# Side-chain replacements in a minibinder against a squalene cyclase domain

The binder covers a mostly helical surface where a cluster of leucines lies beside polar and charged side chains. That surface belongs to a squalene cyclase N-terminal domain-containing protein from a marine sediment metagenome.

Target sequence: MKALLDLLTERQRQSGMWSADHDDGHTSQDWDRFIRCRLDEFYSDNPGGGTTPERRRRELMIHIAALALAALEADDRGGLAMRT

Starting binder, 93 residues: NKKKKEKKKEKKSRKKFKKFLKKLLAIAAEAQEILDKGKKADPKAIKKVIKKAKKAKKEAAKEAKKAHPSYKLLFKLAKTAAKEIEDDLKALQ

The binder's first and third helices form most of the interface. Every structure here, and every gain, loss or tie, is computed rather than measured. Each mutant is compared with the parent sequence, the best design so far, and all replacements are in the binder.

## R14Q

Arg14, in the first helix, rests against target Ser15 and Gly16. What does glutamine do here?

Result: Computed binding holds steady, and the parent sequence stays. Gln14 hydrogen-bonds to the backbone of target Ser15, perhaps offsetting the lost packing.

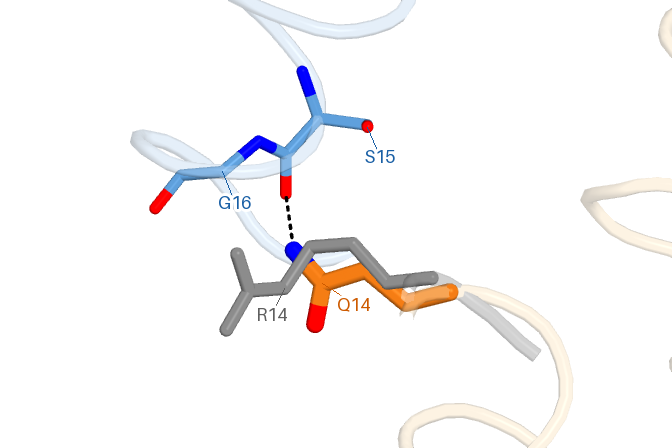
R14Q beside target Ser15 and Gly16, with the old side chain gray, the new one orange and target residues blue. These views use one predicted model apiece and draw its polar contacts as dashes; the text goes by what most predictions agree on, which may be fewer bonds.

## K39E

Lys39 sits in a loop without lasting target contact. Does reversing its charge matter?

Result: The mutant ranks about level and is not kept. Glu39 also makes no steady contact.

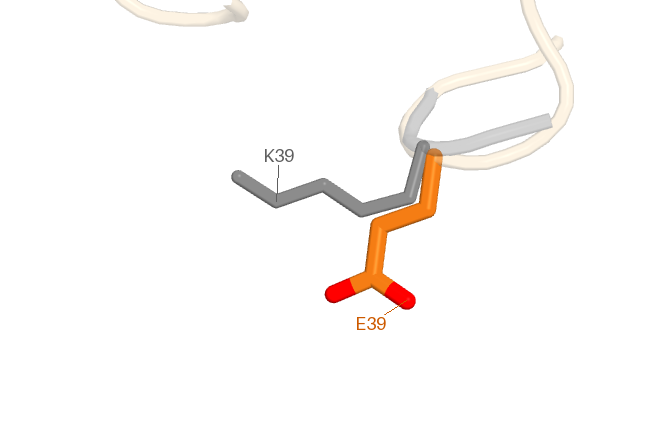
K39E, with the old binder laid onto the new pose and no target residue close enough to draw.

## E84Q

Glu84, in the third helix, hydrogen-bonds to the backbone of target Met1. What if it loses its charge?

Result: Predicted binding hardly moves, so Glu84 stays. Gln84 keeps the bond, suggesting the charge is dispensable, although binder Ala81 loses contact with target Leu5.

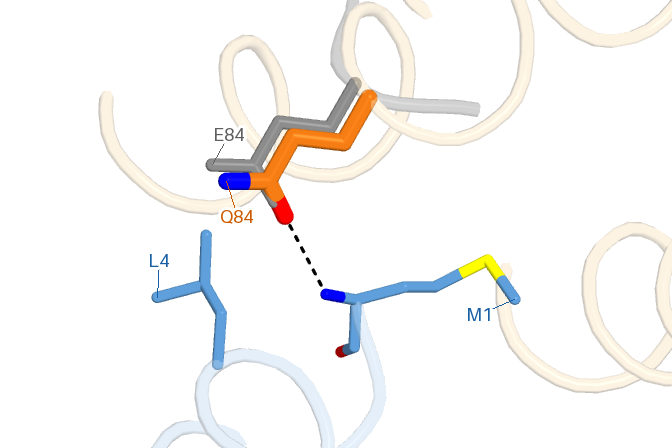
E84Q with target Met1 and Leu4.

## L74Y/A81M

In the third helix, Leu74 touches target Arg11 and Glu73, and Ala81 touches target Leu4 and Leu5. How do larger residues fare?

Result: The mutant is far less likely to bind, by the model, and is dropped. It cannot be placed reliably on the target. Crowding is plausible, but either replacement could be responsible.

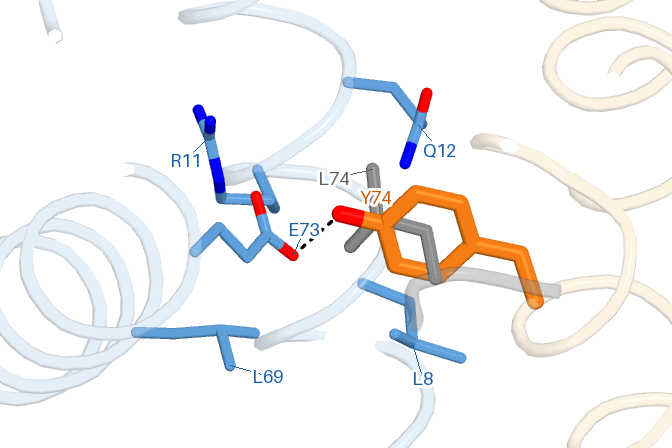
L74Y with target Leu8, Arg11, Gln12, Leu69 and Glu73.

## Y71Q

Tyr71, in a loop, lies against target Ser15 and hydrogen-bonds to it. What follows from replacing the ring with an amide?

Result: The modelled interface improves, and this becomes the parent sequence. Gln71 only grazes Ser15, while binder Leu73 gains contact with target Glu73. Removing the ring may let the neighboring helix settle better.

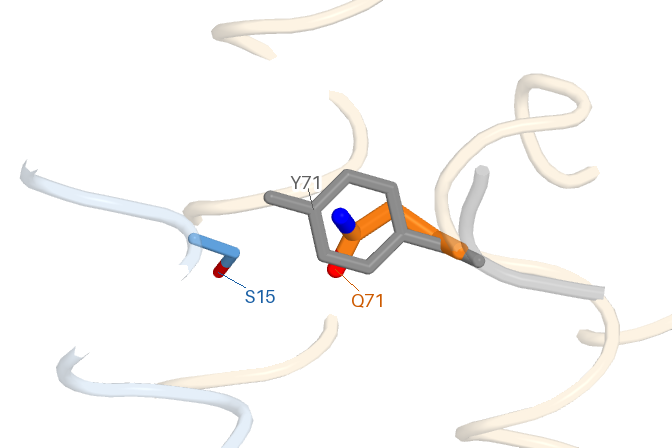
Y71Q beside target Ser15.

## F17H/A81M

Phe17, in the first helix, covers target Leu8 and Gln12, while Ala81 faces target Leu4. What do histidine and methionine bring?

Result: Computed binding goes down sharply, no dependable pose emerges, and the pair is discarded. Both mutants containing A81M fare badly, which casts suspicion on it, but the more polar histidine may also suit Leu8 poorly.

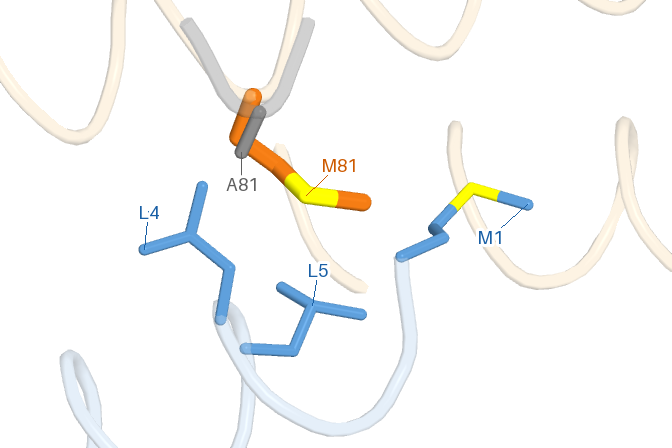
A81M with target Met1, Leu4 and Leu5.

## R14Q/D88L

Arg14 meets target Ser15 and Gly16, and Asp88, in the third helix, just brushes target Met1. How does this pair compare?

Result: The mutant ranks higher and becomes the parent sequence. Gln14 bonds to the Ser15 backbone, and Leu88 nestles against Met1, a natural hydrophobic partner. R14Q alone was neutral in an earlier background, which points toward D88L without isolating it.

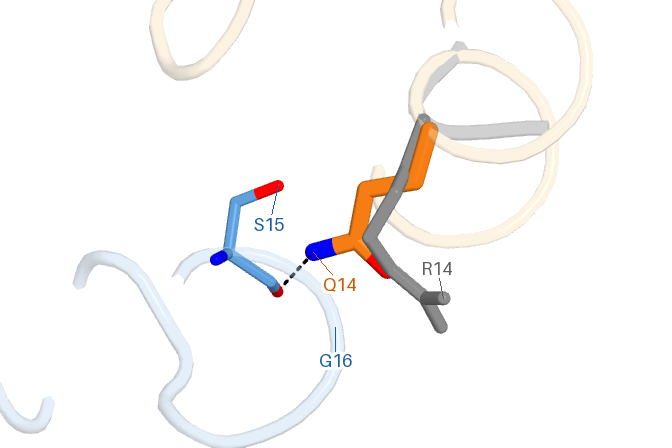
R14Q with target Ser15 and Gly16.

## L77F

Leu77, in the third helix, contacts target Leu8. What does an aromatic ring change?

Result: This replacement is expected to hurt and is not kept. Phe77 reaches target Leu4, Leu8 and Leu69, so the wider contact does not explain the loss. Its rigid ring may fit awkwardly.

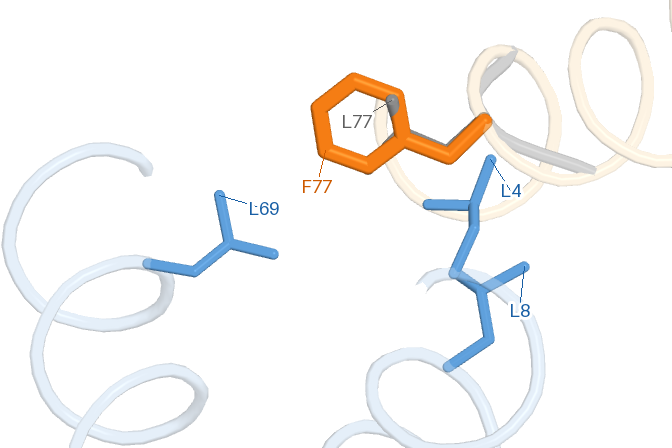
L77F among target Leu4, Leu8 and Leu69.

## A53L

Ala53, in the second helix, has no persistent target contact. Does added bulk register?

Result: Computed binding is essentially unchanged, and Ala53 stays. Leu53 remains off the interface, though binder Gln32 now touches target Met1.

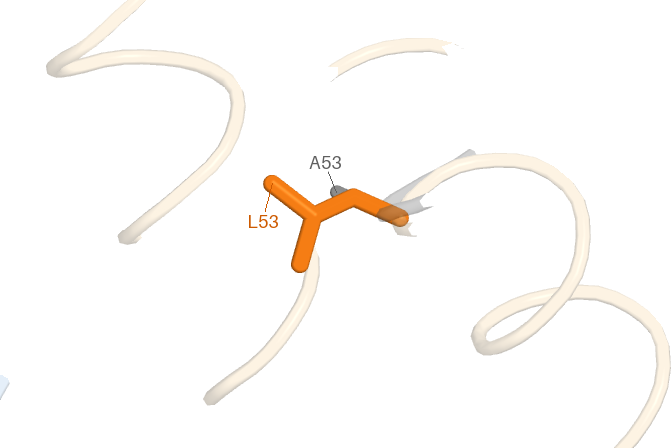
A53L, with no target residue close enough to draw.

## L24V

Leu24, in the first helix, leans on target Leu5. What happens with a shorter side chain?

Result: The ranking is about the same, and the parent sequence stands. Val24 scarcely reaches Leu5, suggesting this contact has some slack.

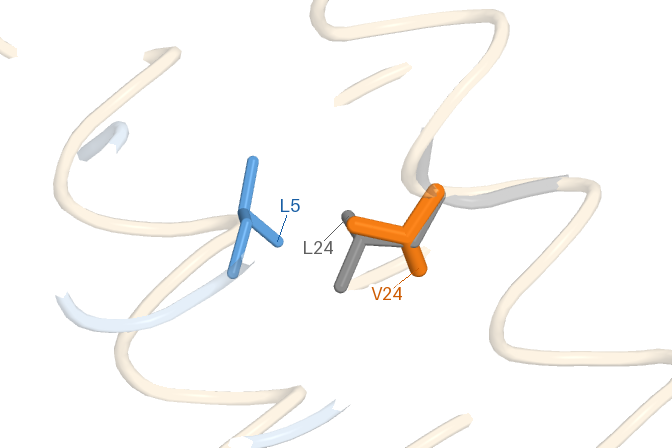
L24V beside target Leu5.

## L77Y

Leu77 sits against target Leu8. How does tyrosine compare?

Result: The modelled interface deteriorates, so leucine remains. Tyr77 touches target Leu8 and Leu69. With both aromatics ranking lower, ring shape is a likelier cause than the hydroxyl alone.

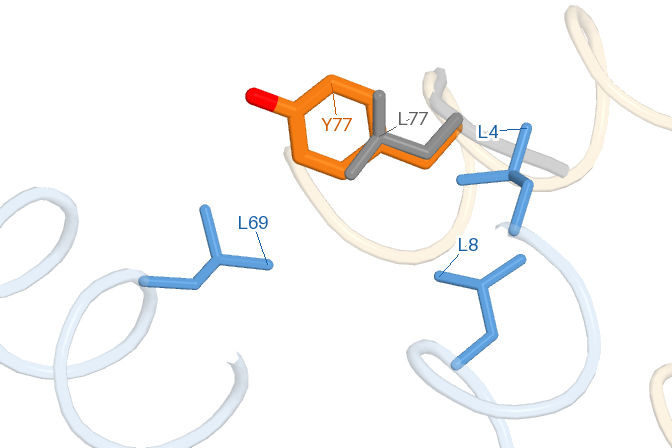
L77Y among target Leu4, Leu8 and Leu69.

## F17T/L73E

Phe17 covers target Leu8 and Gln12, and Leu73, in the third helix, meets target Glu73. What do polar residues do here?

Result: The mutant ranks lower and is set aside. Thr17 loses Leu8 and hardly reaches Gln12. Binder Glu73 still touches target Glu73 and lies near target Asp76, which shares its charge. Lost packing, repulsion or both could be responsible.

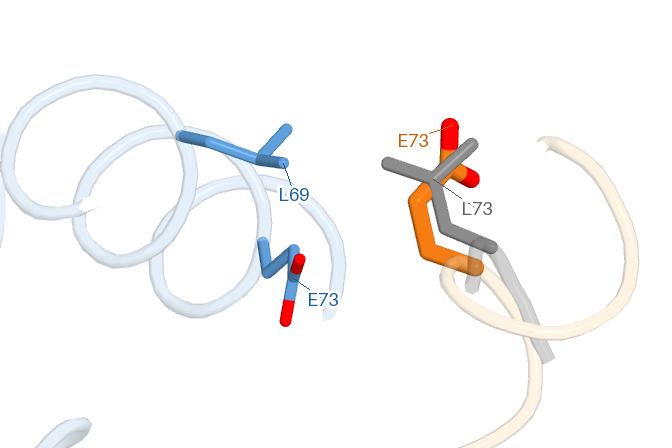
L73E with target Leu69 and Glu73.

## A60S

Ala60, in the second helix, makes no regular target contact. Does a hydroxyl matter?

Result: The predicted effect is neutral, and the replacement is not kept. Ser60 likewise stays clear of the target.

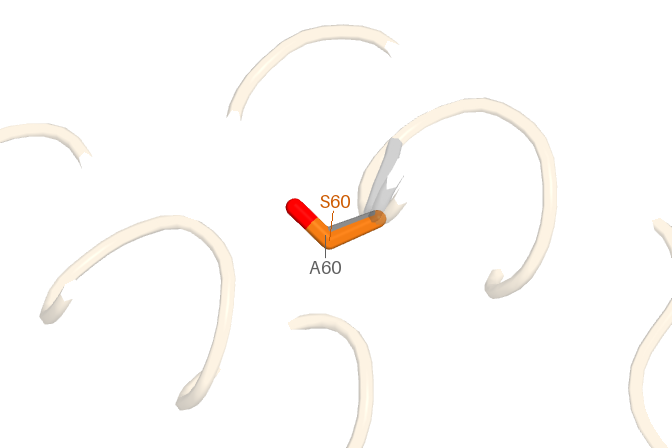
A60S, with no target residue near enough to draw.

## L24W/T80S

Leu24 touches target Leu5, and Thr80, in the third helix, touches target Leu4. What if one grows while the other shrinks?

Result: Computed binding goes down steeply, and the parent sequence stays. Trp24 still meets Leu5, but Ser80 loses Leu4. Binder Gln14 gains packing against target Ser15, while binder Phe17 leaves target Leu8. Binder Glu84 loses its bond to target Met1, and binder Leu88 its contact there. The binder seems to shift, though neither replacement can be singled out.

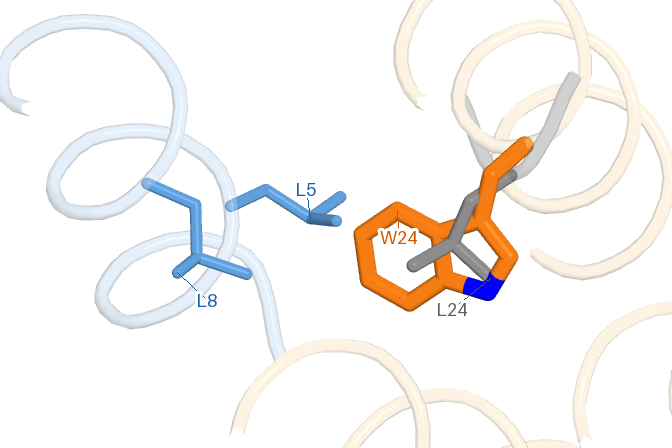
L24W with target Leu5 and Leu8.

## L74G

Leu74 lies along target Arg11. What follows from removing its side chain?

Result: The mutant ranks far lower and is dropped. Gly74 only skims target Leu8 and Glu73, although binder Leu73 and Leu77 gain contact with target Leu69. Glycine probably leaves a gap and loosens the helix.

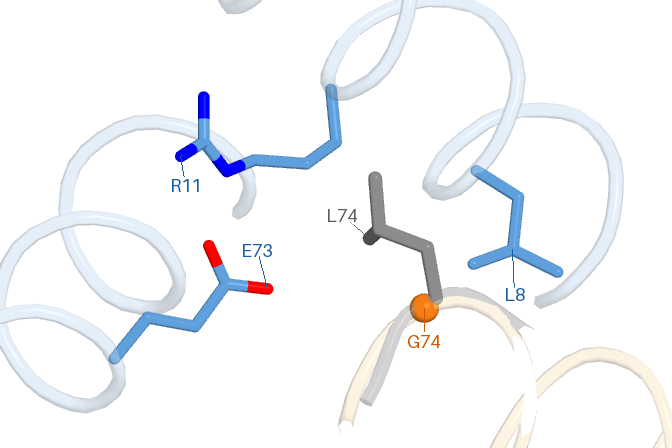
L74G with target Leu8, Arg11 and Glu73.

## A78V

Ala78, in the third helix, lightly touches target Leu8. What does valine do?

Result: The modelled interface deteriorates badly, so alanine stays. Val78 gets no better hold on Leu8, binder Thr80 loses target Leu4, and binder Glu84 loses its bond to target Met1. The branched side chain may push the helix out of position.

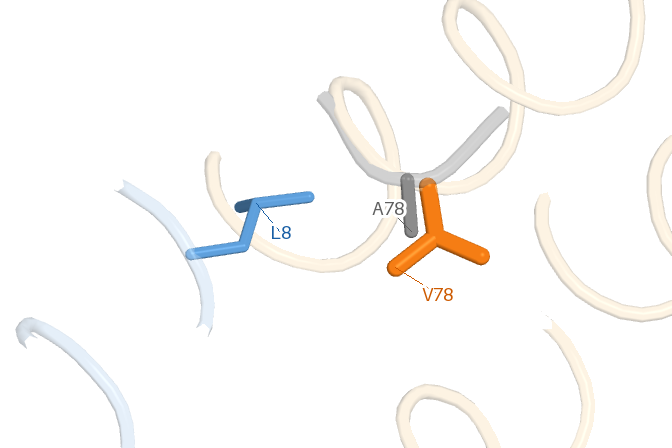
A78V beside target Leu8.

## L73T

Binder Leu73 rests against target Glu73. How does threonine fare?

Result: This mutant is more likely to bind, by the model, and is carried forward. Thr73 keeps that contact, and binder Leu77 gains target Leu69. A small, uncharged polar residue may suit this acidic edge better than leucine does.

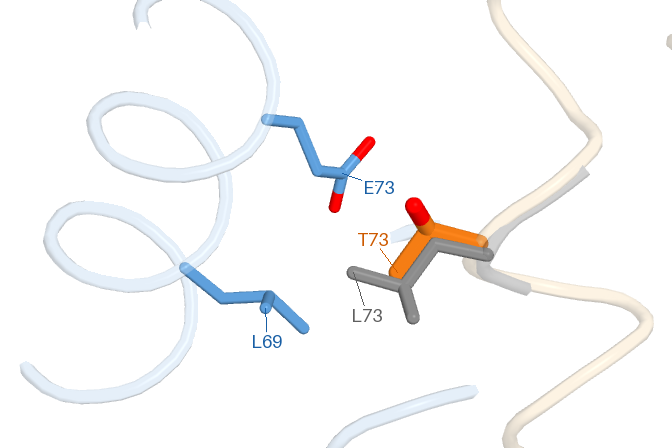
L73T with target Leu69 and Glu73.

## What the target wants from a binder

The best design carries R14Q/Y71Q/L73T/D88L and ranks far higher than the start, with a confidently predicted interface.

Final sequence: NKKKKEKKKEKKSQKKFKKFLKKLLAIAAEAQEILDKGKKADPKAIKKVIKKAKKAKKEAAKEAKKAHPSQKTLFKLAKTAAKEIEDLLKALQ

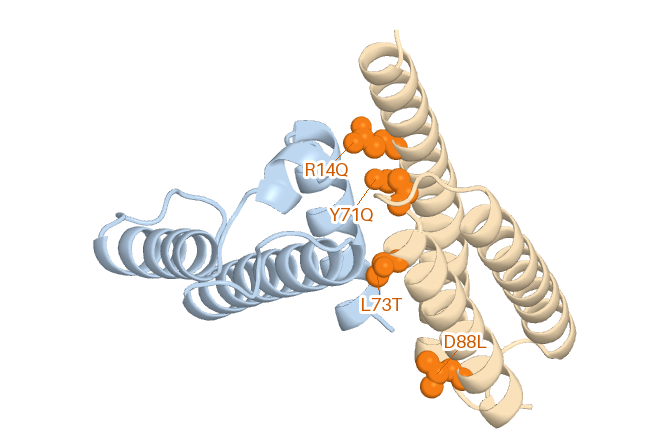
The final complex, with the target pale blue, the binder pale orange and side chains that differ from the start as orange spheres.

The predictions favor closely fitted, mostly hydrophobic cover for the target's leucines. Binder Phe17, Leu21, Leu74 and Leu77 surround target Leu8. Binder Leu24 and Leu25 cover target Leu5, with valine tolerated at 24, and binder Thr80 and Ala81 meet target Leu4. Binder Ile85 and Leu88 add nonpolar contact with target Met1.

Polar residues suit the rim. Binder Glu10, Gln14 and Glu84 hydrogen-bond to the backbones of target Ala20, Ser15 and Met1, respectively. The model prefers glutamine to tyrosine at binder position 71, and threonine to leucine at 73.

In the binder, the predictions argue against aromatics at 77, glycine at 74 and valine at 78. Caution also applies to L74Y, A81M, F17H, F17T, L73E, L24W and T80S, though these were tested only in pairs. The replacements tried away from the interface, at 39, 53 and 60, make little predicted difference.